The target is an acylphosphatase from Lactobacillaceae.

Target sequence: MRAVTLQASGRVQGVGFRWATKVAADKCGVNGIVRNLMDGSVFIEAEGEDQRVQVFIDVIKQSPTDFGKVNKLIVNDVEPQNYHNFRITN

Starting minibinder sequence: DPPLSPADRAFDEEMLRRFNEAGREARRAEREGPAEAWRVLRRRVRVMSRLAAERGRSDVASLVRSFERFWRRRYVARGLSEEEAAQ

Structure prediction before any mutation:
Amino acid sequence: MRAVTLQASGRVQGVGFRWATKVAADKCGVNGIVRNLMDGSVFIEAEGEDQRVQVFIDVIKQSPTDFGKVNKLIVNDVEPQNYHNFRITN
Amino acid sequence: DPPLSPADRAFDEEMLRRFNEAGREARRAEREGPAEAWRVLRRRVRVMSRLAAERGRSDVASLVRSFERFWRRRYVARGLSEEEAAQ
């Protein structure tokens, strides 16, 4: 079990990035949330099996949508929140 | 909440594909100006909104509205008038 937060900066709001993030999470089998932050970045919580979480991080780093671009990705290991699905919370 | 069903996953993937197509076609149509690009974009958005509503997916409907707002803002910045934006 690994839990992380991700903060993605770049062209990440209003371009389907949150939706593509949810699709990627469901495909990888990780749980958590994704939401927009007021500073224009996207915040993600993701937890699951270590390998699945790493694959998910790699997908986000390369942007999961054609029109998104991740210029900076901050990753922090955190305590699991025990999510049961992956949701867009805003 | 239960895991995503295969049908729900397929719907999510289809909608993402439609988001990407809408953006690509709007960008291509920019050669003809912001009004044409907006018209192309809105046609796709209307379909995506209907699909989300038919599926009872208010979460997807909200994302479609955010997507439309982004592209509207882009074309207003490039000279799209309010009258054109309303069409």
């Amino acid at each position: 079990m690994r839990a992380v937060t991700l903060q993605a900066s770049g062209r990440v709001q209003g371009v389907g990035f949150r939706w593509a993030t949810k699709v990627a999470a469901d495909k990888c089998g990780v749980n958590g949330i994704v939401r927009n932050l007021m500073d224009g970045s996207v915040f993600i919580e993701a937890e699951g099996e270590d390998q699945r979480v790493q694959v998910f991080i790699d997908v986000i780093k390369q942007s999961p949508t054609d029109f998104g671009k991740v210029n900076k990705l901050i990753v922090n290991d955190v305590e699991p929140q025990n999510y049961h699905n992956f949701r867009i919370t805003n | 909440d239960p895991p995503l069903s295969p049908a729900d996953r397929a719907f999510d993937e289809e909608m993402l594909r439609r988001f990407n197509e809408a953006g690509r076609e709007a960008r291509r149509a920019e050669r003809e100006g912001p009004a044409e690009a907006w018209r192309v974009l809105r046609r796709r958005v209307r379909v995506m909104s209907r699909l989300a509503a038919e599926r009872g997916r208010s979460d997807v409907a909200s994302l479609v509205r955010s997507f439309e707002r982004f592209w509207r803002r882009r074309y207003v910045a490039r000279g799209l008038s309010e009258e054109e934006a309303a069409q």

All structures and binding effects described here are predicted by computation, and none has been measured in a laboratory.

Candidate 1. What does L16->W + R57->W do, in the binder's first helix and a loop, respectively?

Result: The pair is predicted to weaken binding, so the starting design remains the parent sequence. Neither version can be placed reliably on the target, leaving no contacts to explain the loss.

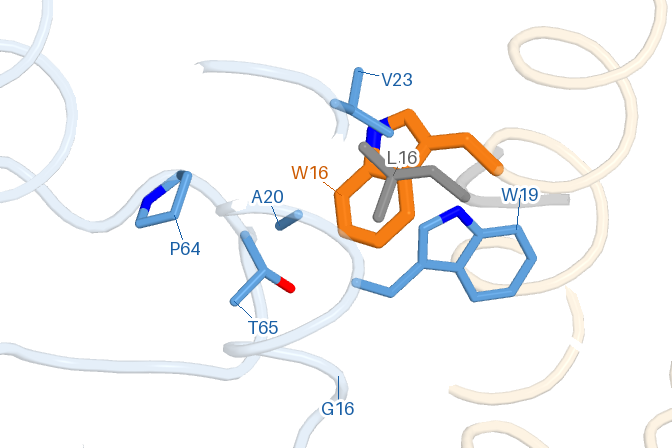
L16->W near target W19, A20 and V23, with the old side chain in gray, the new one in orange and target residues in blue. Dashes in these pictures mark polar contacts in a single prediction; only those that persist from model to model count as bonds in the text.

Candidate 2. How does S66->T, in the binder's third helix, compare with the parent sequence?

Result: Predicted affinity is essentially unchanged, and the mutation is not kept. Threonine retains the hydroxyl and adds a methyl group, but the binder's placement stays uncertain.

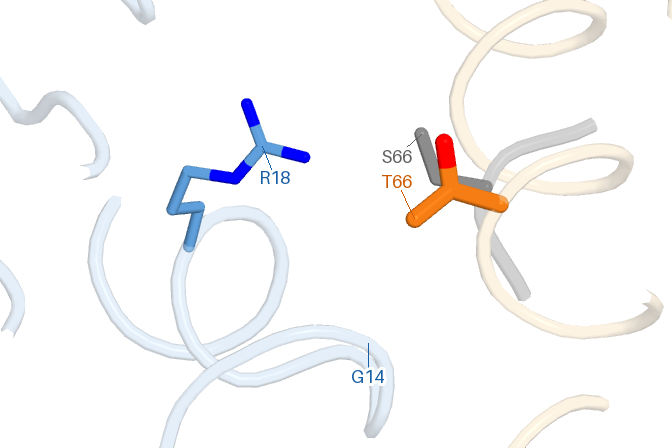
S66->T with target G14 and R18.

Candidate 3. What follows from F67->V, also in binder helix 3?

Result: Predicted affinity rises, and this becomes the parent sequence. The binder now adopts a defined position, with its V67 against target V15. Both side chains are hydrophobic, so the likely advantage is size: compact valine may fit beside this target loop more easily than a phenyl ring.

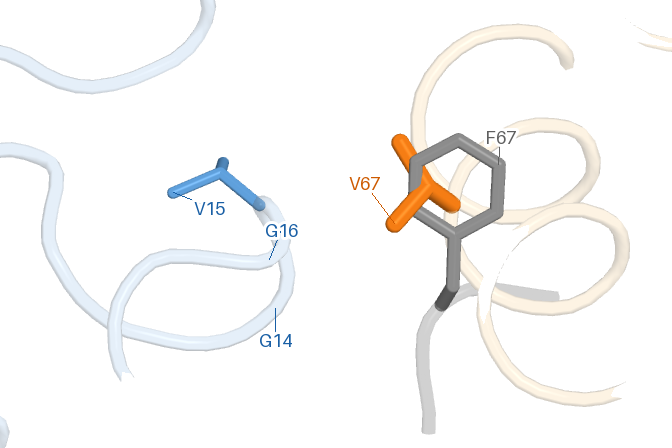
F67->V beside target G14, V15 and G16.

Candidate 4. How does the binder respond to N20->Q + L63->A, in helices 1 and 3?

Result: It is a poorer predicted binder, and both mutations are dropped. Binder N20 hydrogen-bonds to target T65 and the backbone of P64 and D66, whereas the longer glutamine merely rests against D66. Alanine at binder position 63 hardly reaches target W19, which leucine contacts. Either loss could matter, and a new salt bridge from binder R24 to target D66 does not compensate.

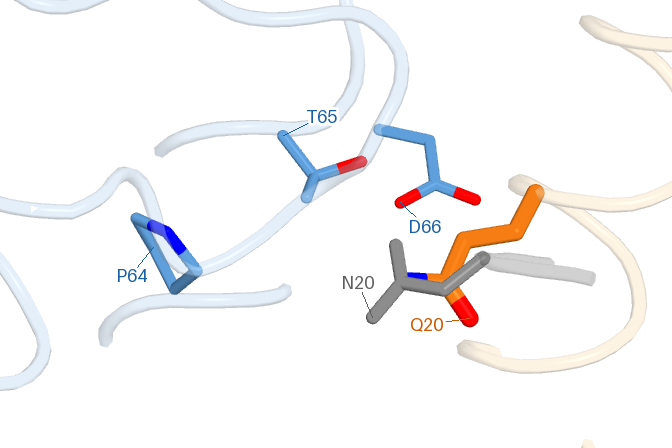
N20->Q with target P64, T65 and D66.

Candidate 5. What is the effect of V67->W + W71->F, both in binder helix 3?

Result: Together they are predicted to impair binding, so the parent sequence stands. Binder W67 still meets target V15, while binder F71 keeps the contact with target F67 but gives up target R11. Binder D12 and E13 also lose touch with target V23 and K27. The bulky tryptophan may shift the binder, though the two mutations are not separated here.

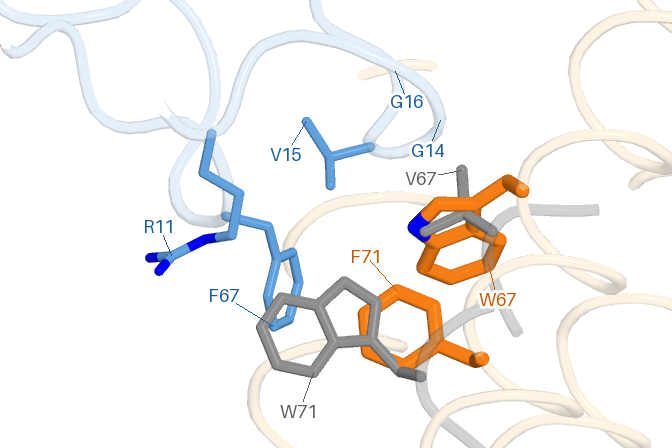
V67->W + W71->F with target R11, V15 and F67.

Candidate 6. What happens with N20->K alone, in binder helix 1?

Result: Predicted affinity falls, and N20 stays. With lysine, the binder no longer has a dependable placement. Asparagine's short amide can both donate and accept hydrogen bonds at the target's P64 to D66 loop, an arrangement that a long, charged lysine probably cannot reproduce.

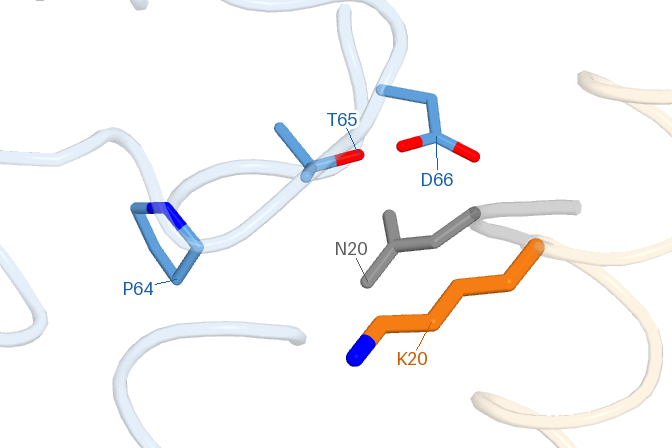
N20->K beside target P64, T65 and D66.

Candidate 7. How does L4->F + L63->Y fare, in the binder's opening loop and helix 3?

Result: This candidate is a poorer predicted binder and is set aside. Binder F4 makes fuller contact with target D26 than leucine does, and binder Y63 reaches target I88 as well as W19. Elsewhere, binder D1 loses a backbone hydrogen bond to target N85, and binder D12 and N20 lose their packing against target V23 and T65. The rings may gain local contact at the expense of overall fit.

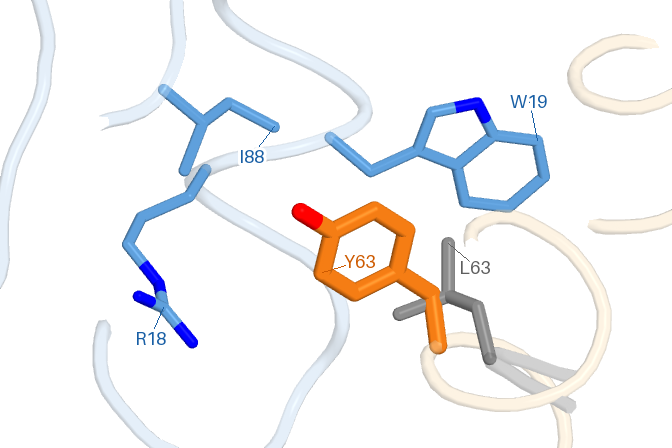
L63->Y with target R18, W19 and I88.

Candidate 8. What comes of L4->K + R27->K, in the binder's opening loop and helix 1?

Result: The lysines are predicted to weaken binding, and neither is retained. Binder R27 forms a salt bridge with target D66 and a hydrogen bond to its backbone; K27 loses these and sits near target R11. Binder K4 approaches target K22, which leucine only grazes. Repulsion between positive charges plausibly contributes at both sites.

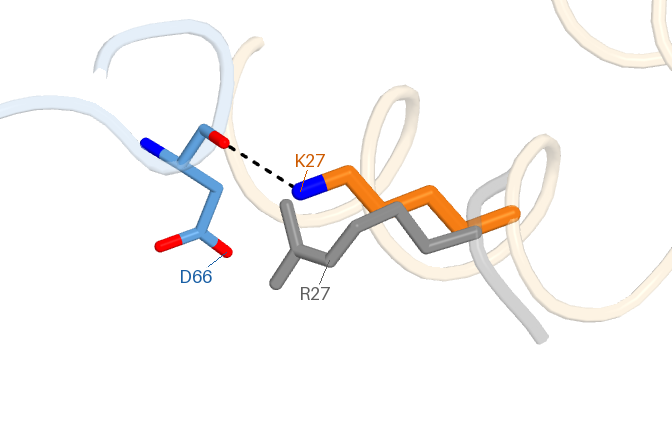
R27->K with target D66.

Candidate 9. What does F19->E + W71->Q do, in binder helices 1 and 3?

Result: Predicted affinity falls sharply, leaving the parent sequence in place. Binder F19 lies against target W19, T65 and F67, and binder W71 against target R11 and F67. With both rings replaced by polar side chains, no reliable bound arrangement emerges. This suggests that the target's aromatic surface needs nonpolar partners.

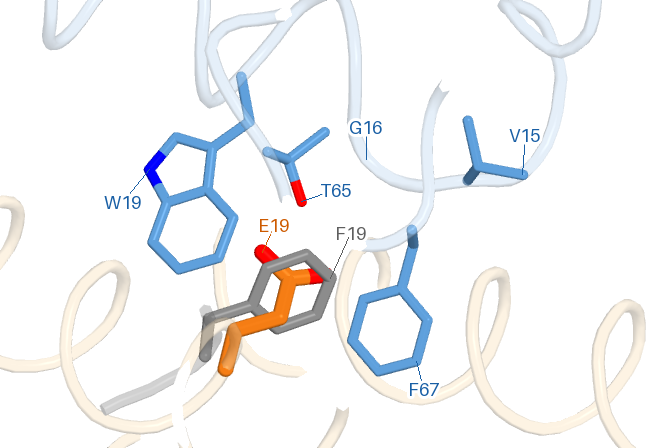
F19->E among target V15, W19, T65 and F67.

Candidate 10. How does G23->A + W71->F, in binder helices 1 and 3, compare with the parent sequence?

Result: The pair is predicted to strengthen binding and is carried forward. Alanine's methyl group meets target D66 and F67, which glycine scarcely reaches. Binder F71 keeps target F67 and exchanges target R11 for V15, while binder F19 gains target V15 and G16. The salt bridge to target D66 passes from binder R27 to R24. Closer nonpolar packing is a reasonable explanation, but neither mutation can be credited alone, and W71->F also appears in the rejected candidate 5.

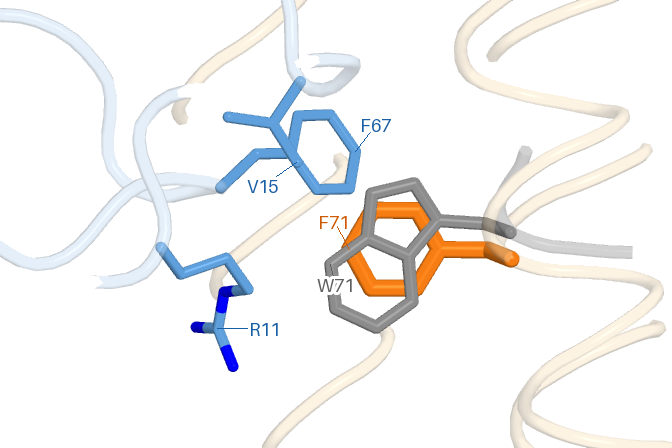
W71->F with target R11, V15 and F67.

Candidate 11. What follows from S5->T + L63->M, in the binder's opening loop and helix 3?

Result: This is a better predicted binder and the new parent sequence. Binder position 5 has no lasting contact with the target in either form. Binder M63 keeps leucine's contact with target W19 and adds target G16. Its flexible chain may follow this surface better than alanine or tyrosine, although a contribution from threonine cannot be excluded.

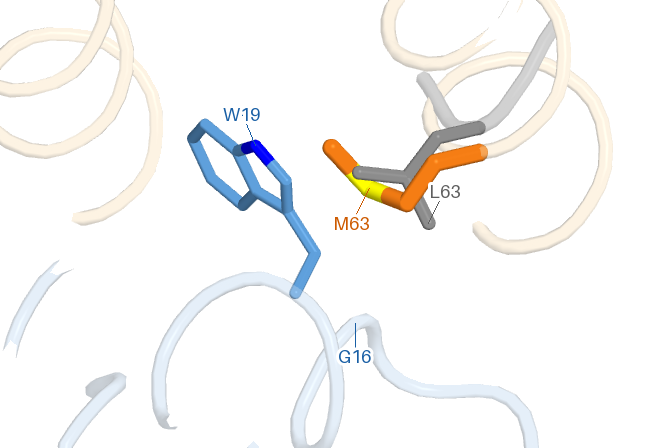
L63->M beside target G16 and W19.

Candidate 12. What is the effect of L41->M + F71->L, in binder helices 2 and 3?

Result: The combination is predicted to impair binding and is discarded. Either residue at binder position 41 touches target F67. Binder L71 does too, but lacks phenylalanine's contact with target V15. The smaller side chain may span that gap less well, though methionine could share the responsibility.

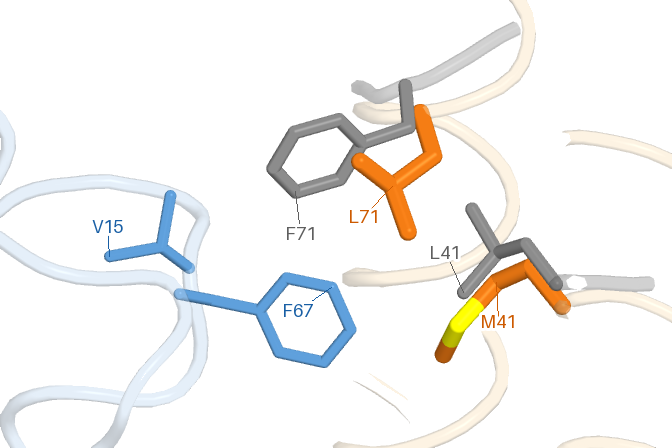
L41->M + F71->L with target V15 and F67.

Candidate 13. How does the binder respond to A26->V + R44->H, in helices 1 and 2?

Result: Predicted affinity rises, and both mutations join the parent sequence. Neither position engages the target consistently before or after, so the contacts do not explain the gain.

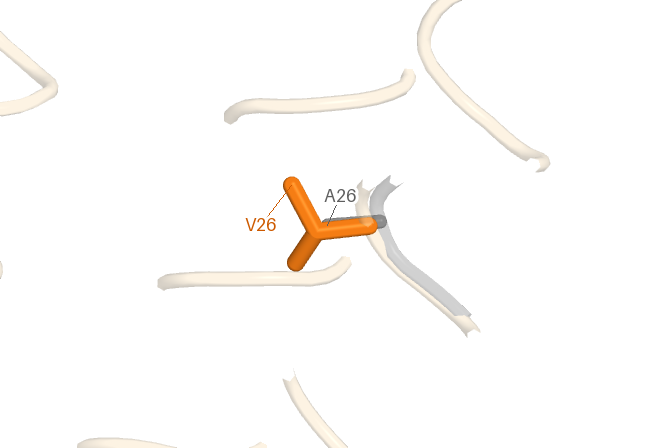
A26->V, with no target residue near enough to be drawn.

Candidate 14. What happens with N20->R + M63->W, in binder helices 1 and 3?

Result: The candidate is a far poorer predicted binder and is not adopted. Binder R20 touches target D66 but loses asparagine's hydrogen bonds to target T65 and the D66 backbone. Binder W63 reaches target R18, W19 and I88, while both it and binder F19 lose target G16. As in earlier candidates, lengthening position 20 and putting a ring at 63 may each disturb the fit.

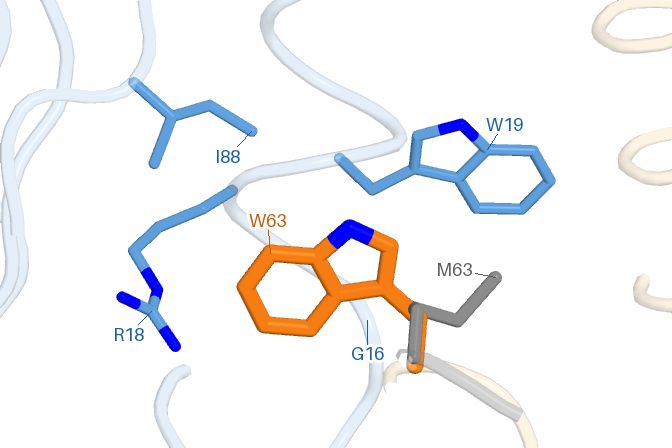
M63->W with target G16, R18, W19 and I88.

Candidate 15. How does D12->N + F19->L fare, both in binder helix 1?

Result: These mutations are predicted to improve binding and are kept. Binder N12 removes a negative charge near target D26, retains target V23 and adds target W19. Binder L19 keeps only target F67 of phenylalanine's partners, and binder L16 loses target A20 and V23. In exchange, binder V26 meets target F67, while binder D59 hydrogen-bonds to target W19 and binder V60 settles against it. Reduced repulsion, repacking or both could account for the gain.

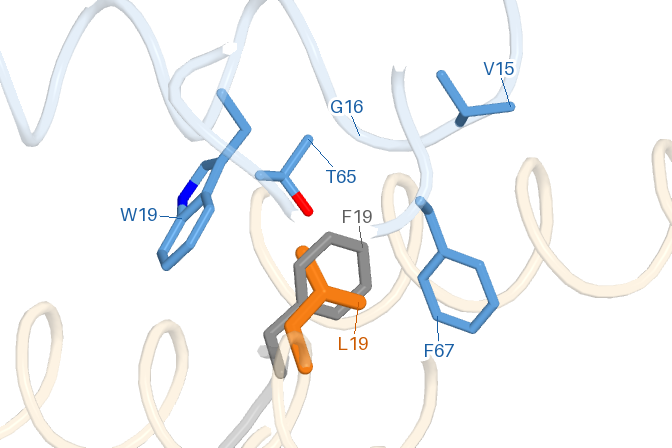
F19->L among target G16, W19, T65 and F67.

Candidate 16. What comes of N12->E + D59->Q, in binder helices 1 and 3?

Result: Predicted affinity falls, so the parent sequence is unchanged. Binder E12 still contacts target W19 and V23, but binder Q59 loses the hydrogen bond to W19 and only brushes the target. Binder L4 also leaves target D26. The lost bond is a plausible cause, as is the return of a negative charge at binder position 12.

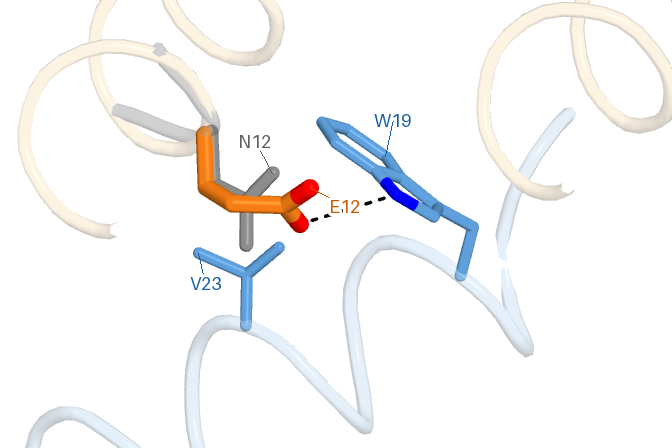
N12->E with target W19 and V23.

The best design is candidate 15, a far better predicted binder than the start, with a confidently modelled interface. It carries S5->T + D12->N + F19->L + G23->A + A26->V + R44->H + L63->M + F67->V + W71->F.

Final sequence: DPPLTPADRAFNEEMLRRLNEAAREVRRAEREGPAEAWRVLRRHVRVMSRLAAERGRSDVASMVRSVERFFRRRYVARGLSEEEAAQ

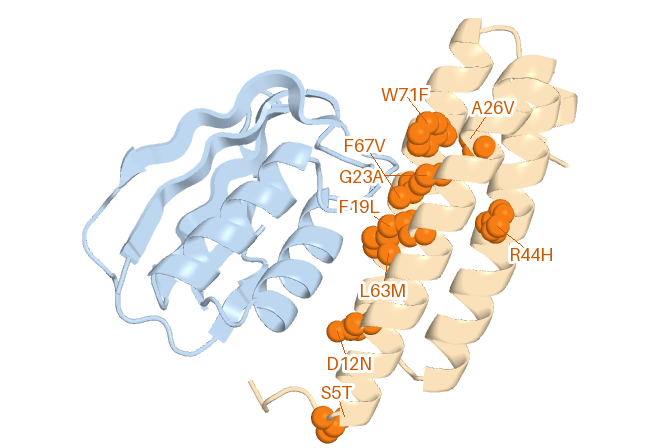
The final complex, with the target in pale blue, the binder in pale orange and side chains that differ from the start as orange spheres.

The predictions favor a binder that surrounds the target's F67 and W19 with well-fitted, mostly nonpolar side chains. Target F67 is met by binder L19, A22, A23, V26, L41, V67 and F71. Target W19 is met by binder N12, M15, L16, V60 and the flexible M63, with a hydrogen bond from binder D59. Beside target V15, the favored arrangement is a compact valine at binder position 67 together with F70.

At the target's T65 and D66, the predictions favor the short, hydrogen-bonding amide of binder N20. Binder R24 adds a salt bridge to D66, though its presence in poorer predicted binders shows that it is not enough by itself. The changes to avoid, mostly judged from paired mutations, are longer side chains at binder position 20, aromatic rings at 63 or 67, alanine at 63, polar replacements at both 19 and 71, and added like charges near target R11, K22 or D26.